Client: My target is a bacterial FAD synthase, the enzyme that converts FMN into the cofactor FAD.

Its sequence is: MMNNMKTVLLFGTFDFLHSGHIFTFEEAKKLGDVLVVSVARDIAIETIKGKKPLHSEEERLALVNHINIVEDAFLGDEKLGVYSFFEKFFPDIIALGYDQDALKEDVETFIVEHKYMTKCVTLPAYKNGETTSSKIKESLAL

The starting design, a minibinder of 66 residues, is: PSLKQFLHEKAKVQAPQYKAKAAEQLGEVIKARREGASKETVERLERQLVYINQSVAKLEKEIAEN

Predicted starting complex, target first:
Amino acid sequence: MMNNMKTVLLFGTFDFLHSGHIFTFEEAKKLGDVLVVSVARDIAIETIKGKKPLHSEEERLALVNHINIVEDAFLGDEKLGVYSFFEKFFPDIIALGYDQDALKEDVETFIVEHKYMTKCVTLPAYKNGETTSSKIKESLAL
Amino acid sequence: PSLKQFLHEKAKVQAPQYKAKAAEQLGEVIKARREGASKETVERLERQLVYINQSVAKLEKEIAEN
Repeated sequence: MMNNMKTVLLFGTFDFLHSGHIFTFEEAKKLGDVLVVSVARDIAIETIKGKKPLHSEEERLALVNHINIVEDAFLGDEKLGVYSFFEKFFPDIIALGYDQDALKEDVETFIVEHKYMTKCVTLPAYKNGETTSSKIKESLAL
Repeated sequence: PSLKQFLHEKAKVQAPQYKAKAAEQLGEVIKARREGASKETVERLERQLVYINQSVAKLEKEIAEN
């Protein structure tokens, strides 16, 4: 029974949590039975975007761990493209946001190269993508 | 049950799946060599077989641990 349950791994920064993130967690959870979250490290975000997130990686991880439907969360790798979580477990599904095409392509290439059985799924956009961290931060006067 | 116990039990399902993938990949290596595929192609298929066998080893280690 428990060994037939599907694990879903969700990637994200989750800086300044908002309703779009909650929608994302809910949609990811619908894909399986156990939701685990990889929270991007500050250094990885700086490499991609050239700036640090608003909250530290420890703060972002702590908040995600308090989300009721998240079974567990962990910090991702310092270097891009490593996907070290495969050393610990083999998720059935990797869920990615509608705006994460580059990450999806990269992890799909990694999966094919290593012959993992993991499948990638793109999650639907919340309000057709109108709610983002930037828009929410602006509306909440943060 | 804890995430650790869940993953332990899950490994019992995943290990035979990955063993089947290893057998399938070995067949692809044998076929490629028989058909005279390029050195690059054979090496890629062999590298992927190593990866699958490493995944099997990780799952078997997880099954053996309590």

Which part of the target does it cover?

Consultant: The site takes in the target's N-terminal stretch around Met2 and Met5, strand residues Thr7, Val34 and Val36, a loop carrying Phe89, Phe90 and Asp92, and a helix end and loop running from Val112 to Met117. The binder meets it with two helices. Every structure and every effect on binding discussed here is computed rather than measured. Each step is compared with the baseline, meaning the best design so far.

Client: The first change is Gln25Val, in the binder's first helix, where glutamine only grazes the target's Lys115. What happens?

Consultant: Affinity is expected to stay about the same. Valine settles against Lys115, but the binder's Lys21 loses its contacts with the target's Lys115 and Met117, so gain and loss may cancel. The starting design remains the baseline.

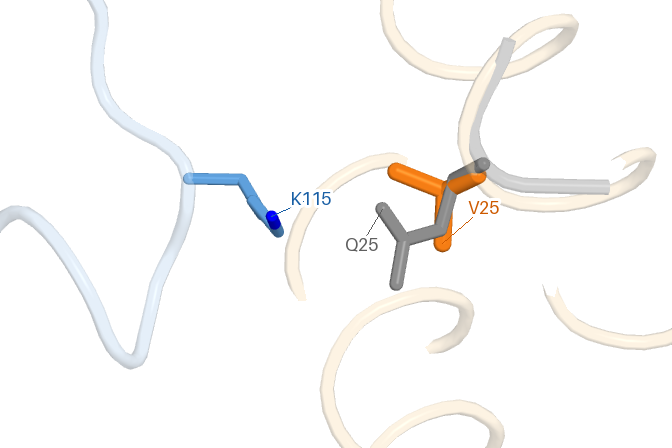
Gln25Val beside the target's Lys115, with the old side chain in gray, the new one in orange and the target in blue. Here and below, any dashes link polar atoms that lie close in one sampled model; the discussion ignores those that don't recur across predictions.

Client: What about Phe6Ile? That first-helix phenylalanine lies against the target's Met2, Met5, Thr7 and Val34.

Consultant: This change is predicted to strengthen binding, and it enters the baseline. Isoleucine keeps Met5 and Val34, while the binder's Glu9 now reaches the target's Asn3 and its Lys10 reaches Thr7. A compact, branched side chain probably fits this largely hydrophobic patch better, letting its neighbours settle closer.

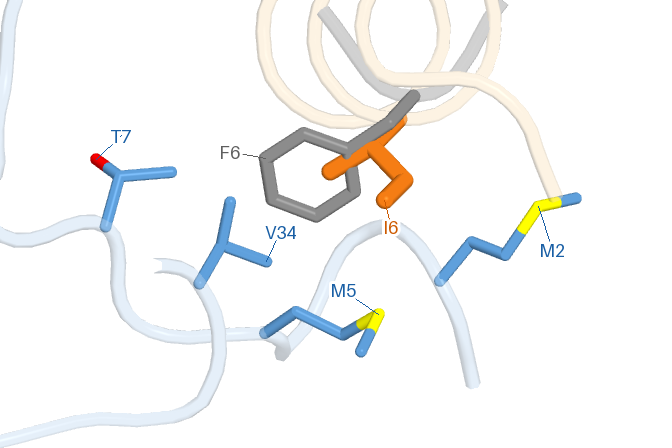
Phe6Ile among the target's Met2, Met5, Thr7 and Val34.

Client: Next door, the binder's Leu7 touches the target's Phe89. How does Leu7Phe fare?

Consultant: Predicted binding is essentially unchanged, so leucine stays. The new ring meets the same Phe89, which suggests that either hydrophobic side chain serves and that pairing two aromatic rings adds little.

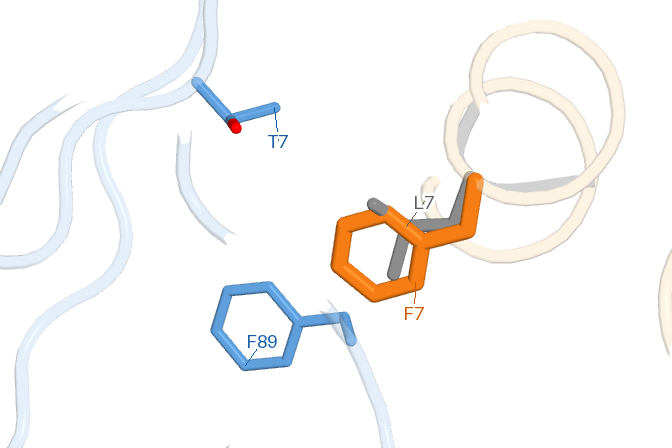
Leu7Phe with the target's Thr7 and Phe89.

Client: Gln14, also in the first helix, hydrogen bonds to the backbone of the target's Phe90. What does Gln14Val do?

Consultant: It is expected to reduce affinity, and glutamine is kept. Valine is short, has no side-chain hydrogen-bonding group and finds no lasting contact with the target. The binder's Tyr18 and Lys58 pick up contacts with Phe90, but these apparently cannot replace the lost bond.

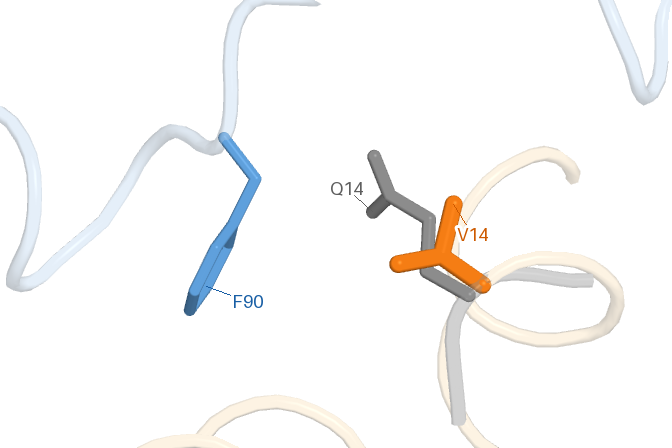
Gln14Val near the target's Phe90.

Client: Further along that helix, Lys21 rests on the target's Lys115 and Met117. What comes of Lys21Leu?

Consultant: Leucine is expected to enhance affinity, so the baseline now carries both Ile6 and Leu21. It touches the same target residues. The likely benefit is that it offers a nonpolar surface to the methionine and the hydrocarbon stem of Lys115 without bringing a second positive charge alongside.

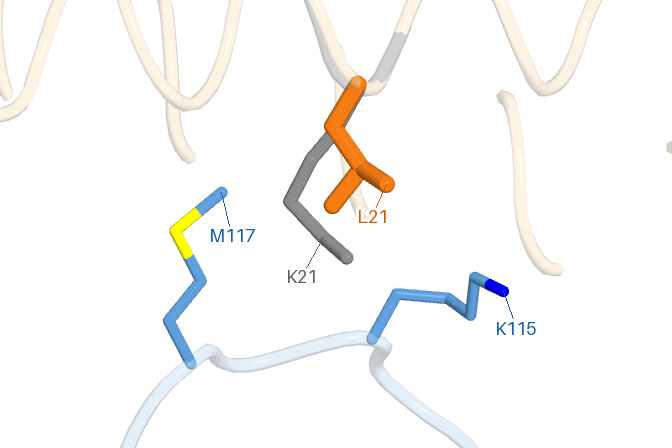
Lys21Leu against the target's Lys115 and Met117.

Client: In the binder's second helix, Lys58 touches the target's Glu87 and forms a salt bridge with it. And Lys58Arg?

Consultant: The prediction shows no real difference in binding, and lysine stays. Arginine still leans on Glu87, though without the salt bridge. That particular bridge may contribute little, at least while a positive charge remains nearby.

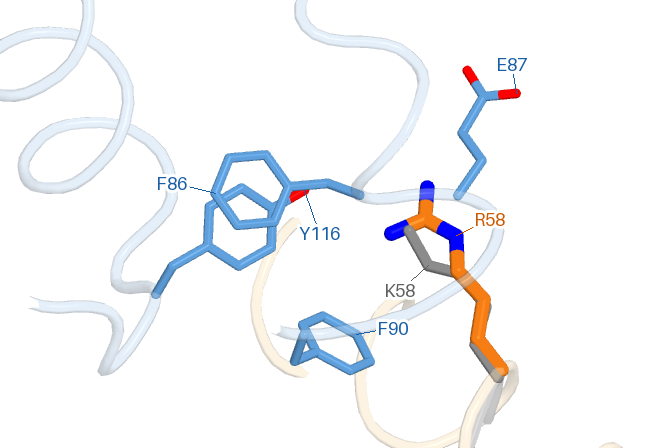
Lys58Arg with the target's Phe86, Glu87, Phe90 and Tyr116.

Client: Gln48, in the same helix, hydrogen bonds to the backbone of the target's Val112 and contacts its Lys115. What about Gln48Asp?

Consultant: That is predicted to weaken binding, so it is dropped. Aspartate still touches Lys115, but the backbone bond disappears. The binder's Val13 also loses the target's Asn3, and its Leu21 loses Lys115. Glutamine's reach and hydrogen-donating amide seem to matter more than an opposite charge beside the lysine.

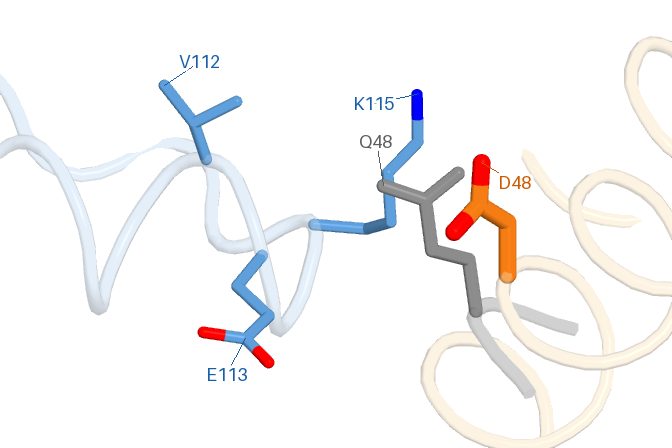
Gln48Asp beside the target's Val112, Glu113 and Lys115.

Client: In the current baseline, the binder's Ile6 nestles against the target's Met2, Met5 and Val34. How does Ile6Tyr compare?

Consultant: It is expected to reduce affinity sharply, and isoleucine stays. Tyrosine touches the same residues, but the binder's Glu9 and Lys10 lose their respective contacts with the target's Asn3 and Thr7. Those were also absent with phenylalanine, so a ring may prop the helix away, and the hydroxyl may be an added burden in a greasy patch.

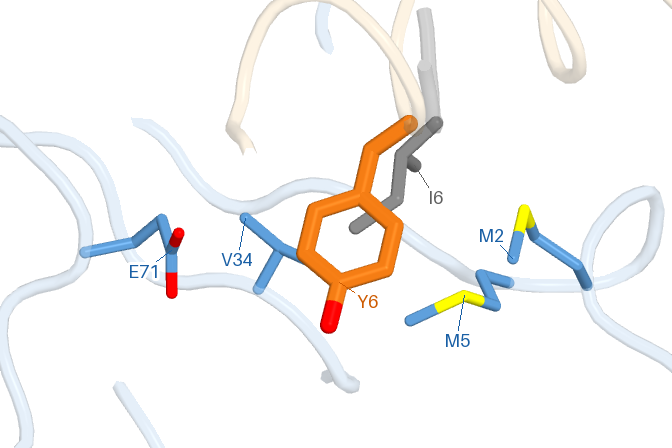
Ile6Tyr among the target's Met2, Met5, Val34 and Glu71.

Client: Tyr18, in the first helix, contacts the target's Phe90, Tyr116 and Met117, and hydrogen bonds to the Met117 backbone. What does Tyr18His give?

Consultant: Histidine is predicted to weaken binding and is not adopted. It retains only a contact with Met117, without the hydrogen bond. The smaller ring is probably too short to span the two target loops as tyrosine does.

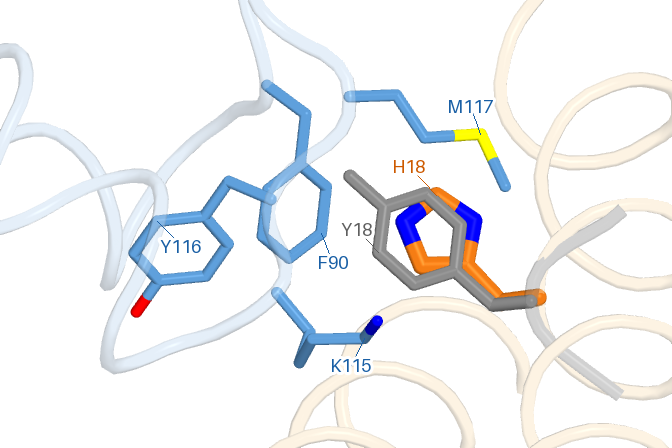
Tyr18His with the target's Phe90, Lys115, Tyr116 and Met117.

Client: The second helix has Tyr51 lying across the target's Glu113 and His114. What happens with Tyr51Lys?

Consultant: The change is expected to reduce affinity, so tyrosine remains. Lysine keeps His114 but loses Glu113, forming no salt bridge despite the opposite charge. A broad ring appears to cover this helix end better than a flexible chain.

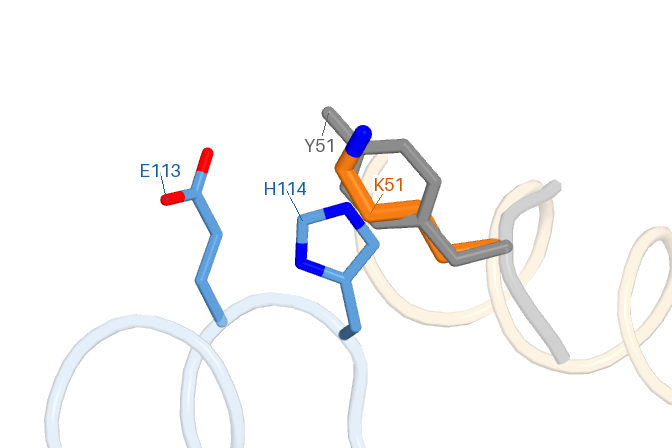
Tyr51Lys over the target's Glu113 and His114.

Client: Back in the first helix, what about Ile6Leu, where isoleucine meets the target's Met2, Met5 and Val34?

Consultant: Leucine is predicted to weaken binding, and the baseline keeps Ile6. The partners are identical, so the contacts don't explain the result. Since the two side chains are isomers, isoleucine's branching close to the backbone may simply fit better.

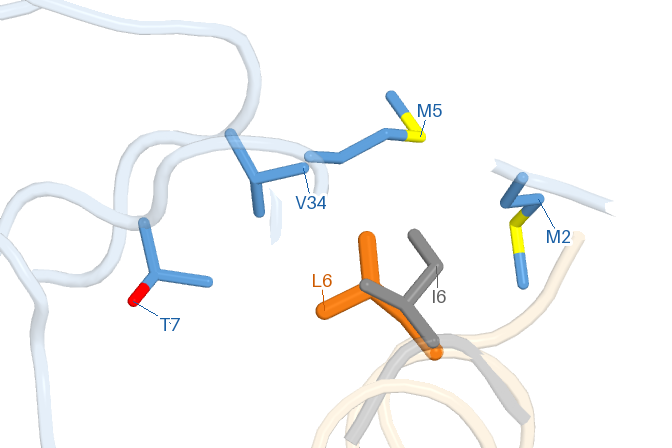
Ile6Leu among the target's Met2, Met5, Thr7 and Val34.

Client: Near the start of that helix, Leu3 sits on the target's Val36 and Asp72. And Leu3Met?

Consultant: Expected affinity holds roughly level, so leucine is retained. Methionine keeps Val36 and trades Asp72 for the target's Val34, while the binder's Val13 slips off the target's Asn3. This edge of the interface seems to tolerate some variation in hydrophobic shape.

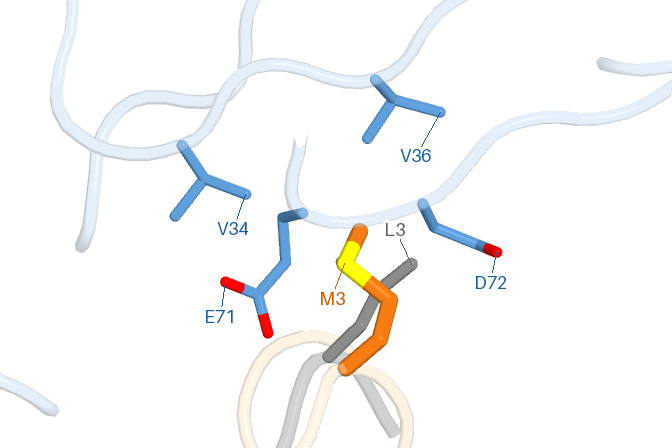
Leu3Met with the target's Val34, Val36, Glu71 and Asp72.

Client: Lys10, in the first helix, touches the target's Asn3, Met5 and Thr7, hydrogen bonds to the Met5 backbone and forms a salt bridge with Asp92. What does Lys10Leu do?

Consultant: It is predicted to weaken binding greatly, and lysine stays. The variant cannot be placed reliably on the target, so its contacts are unknown. Leucine's side chain can supply neither polar interaction, which suggests that lysine anchors the binder by linking the target's N-terminal stretch to its Asp92 loop.

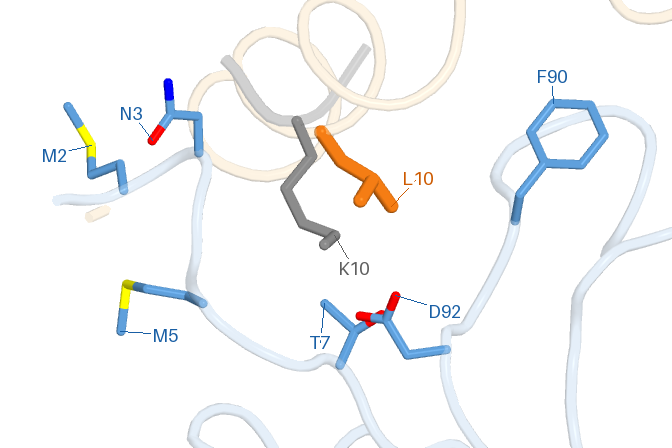
Lys10Leu, laid onto the baseline's pose, with the target's Met2, Asn3, Met5, Thr7, Phe90 and Asp92.

Client: Ile52, in the second helix, presses against the target's Lys115. How does Ile52Arg fare?

Consultant: Arginine is expected to reduce affinity substantially, so it is set aside. It touches Lys115 and gains a hydrogen bond to its backbone, but puts two positive charges close together, and the binder's Leu21 loses contact with that lysine. Both crowding and repulsion could contribute.

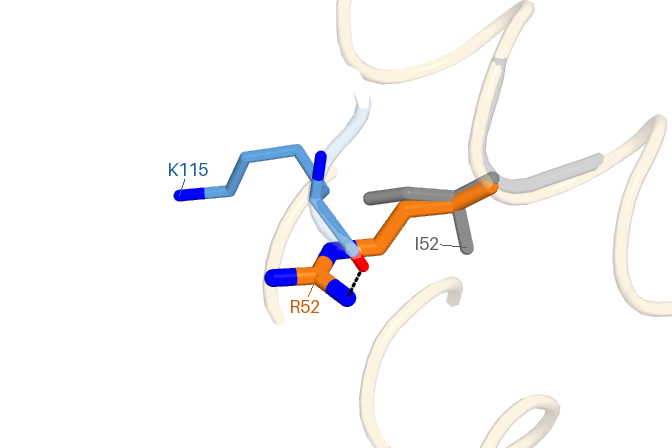
Ile52Arg beside the target's Lys115.

Client: One turn on, the binder's Ser55 touches the target's Phe90. What about Ser55Thr?

Consultant: Binding is predicted to be much the same, and serine is kept. Threonine contacts the target's Tyr116 as well as Phe90. There seems to be room for its extra methyl group, but little reward.

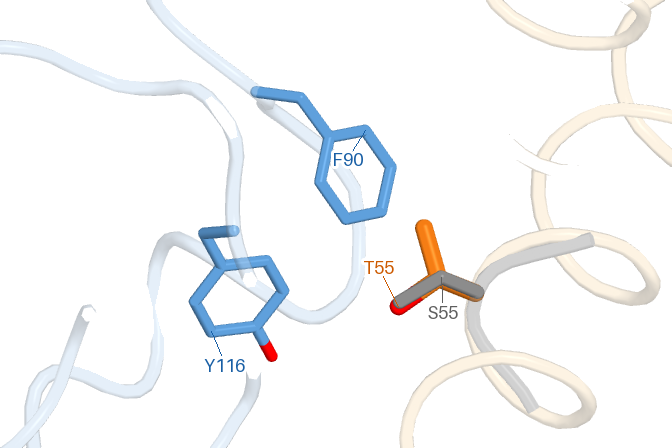
Ser55Thr with the target's Phe90 and Tyr116.

Client: Returning to the binder's Ile52 and its contact with the target's Lys115, what comes of Ile52Tyr?

Consultant: This step is predicted to weaken binding severely, leaving isoleucine in place. Tyrosine still meets Lys115, and the binder's Lys58 gains a hydrogen bond to the target's Tyr116. However, the binder's Leu21 loses Lys115, and its Gln48 loses the bond to the target's Val112. As tyrosine is uncharged, bulk looks like the problem it shares with arginine.

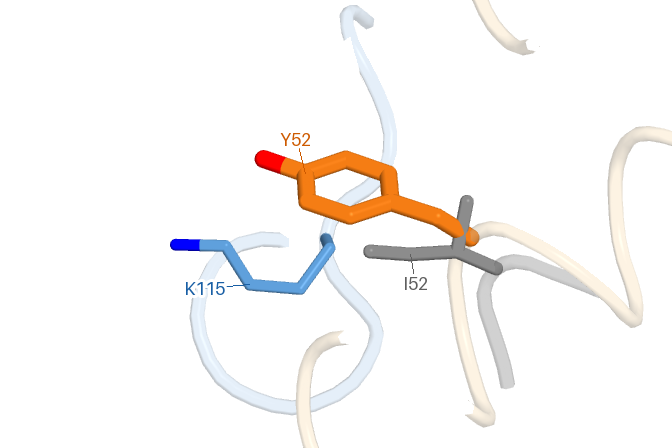
Ile52Tyr against the target's Lys115.

Client: And Gln48Tyr, replacing the second-helix glutamine that bonds to the target's Val112 backbone and touches its Lys115?

Consultant: It is expected to reduce affinity, so glutamine stays. Tyrosine lies against the target's Glu113 and Lys115 but makes no bond to Val112. Aspartate gives up the same bond, which points to its loss as the common cause.

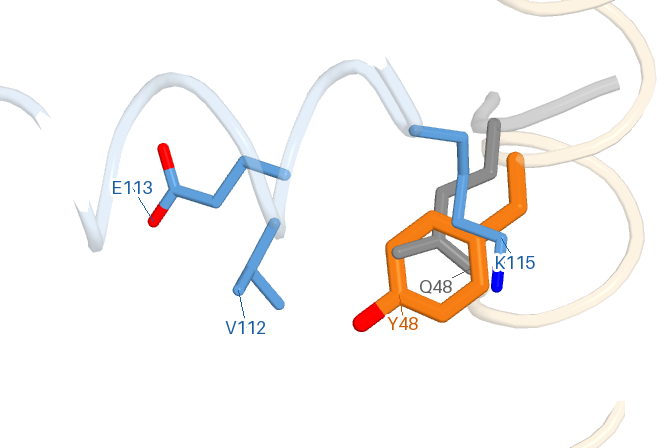
Gln48Tyr near the target's Val112, Glu113 and Lys115.

Client: What does Ile52Phe do, where the binder's isoleucine rests on the target's Lys115?

Consultant: Phenylalanine is predicted to weaken binding by a wide margin and is not carried forward. It touches Lys115, but again the binder's Leu21 loses that lysine and its Gln48 loses the backbone bond to the target's Val112. With neither charge nor hydroxyl involved, a large side chain disturbing its neighbours is the likeliest explanation.

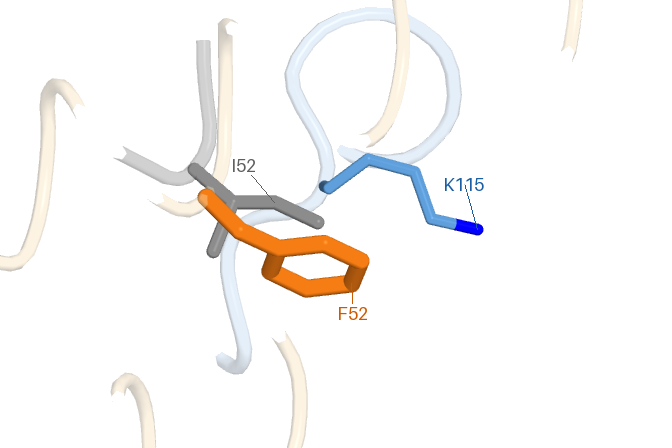
Ile52Phe next to the target's Lys115.

Client: In the first helix, Gln14 has its hydrogen bond to the target's Phe90 backbone. How does Gln14Tyr compare?

Consultant: The change is expected to reduce affinity greatly, and glutamine remains. Tyrosine touches Phe90 and hydrogen bonds to the target's Asp92, but the original backbone bond is gone, as is the one from the binder's Gln48 to the target's Val112. Like valine, it fails to replace glutamine's bond, and its bulk may also shift the binder.

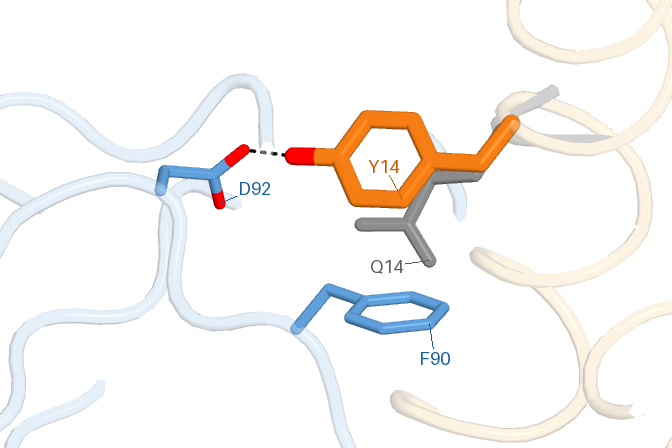
Gln14Tyr with the target's Phe90 and Asp92.

Client: Which design comes out best overall?

Consultant: The one carrying Phe6Ile and Lys21Leu. It is predicted to bind far more strongly than the starting design, and its interface is modelled with confidence.

Its sequence is: PSLKQILHEKAKVQAPQYKALAAEQLGEVIKARREGASKETVERLERQLVYINQSVAKLEKEIAEN

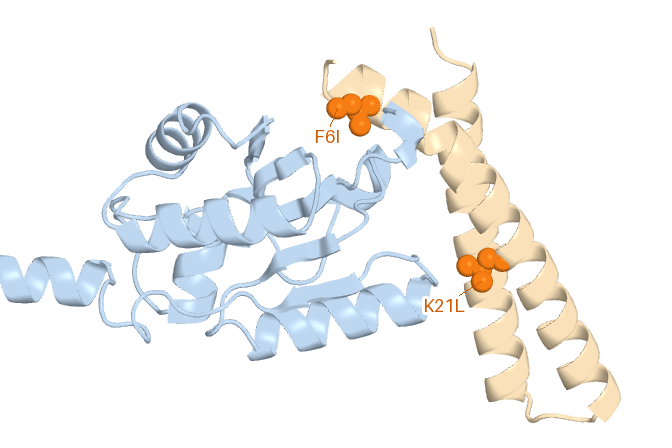
The whole final complex, with the target in pale blue, the binder in pale orange and the side chains changed by Phe6Ile and Lys21Leu as orange spheres.

Client: So what does this target want from a binder?

Consultant: The predictions favor compact hydrophobic side chains at three binder positions: isoleucine at 6, against the target's Met2, Met5 and Val34; leucine at 21, against its Lys115 and Met117; and isoleucine at 52, also against Lys115.

They also favor polar groups that reach the target's backbone. The binder's Lys10 bonds to Met5 while pairing with the side chain of Asp92, its Gln14 bonds to Phe90, its Tyr18 to Met117 and its Gln48 to Val112. Tyrosine at binder position 51 adds broad cover over the target's Glu113 and His114. Binder positions 3, 7, 25, 55 and 58 each accept the one alternative considered, without a predicted gain.

The predictions argue against aromatic rings at 6, and even leucine there, against bulky side chains at 52, and against positive charge beside the target's Lys115. They also disfavor trading a backbone hydrogen bond for extra side-chain contact, since a residue can touch more of this target and still lower the expected affinity.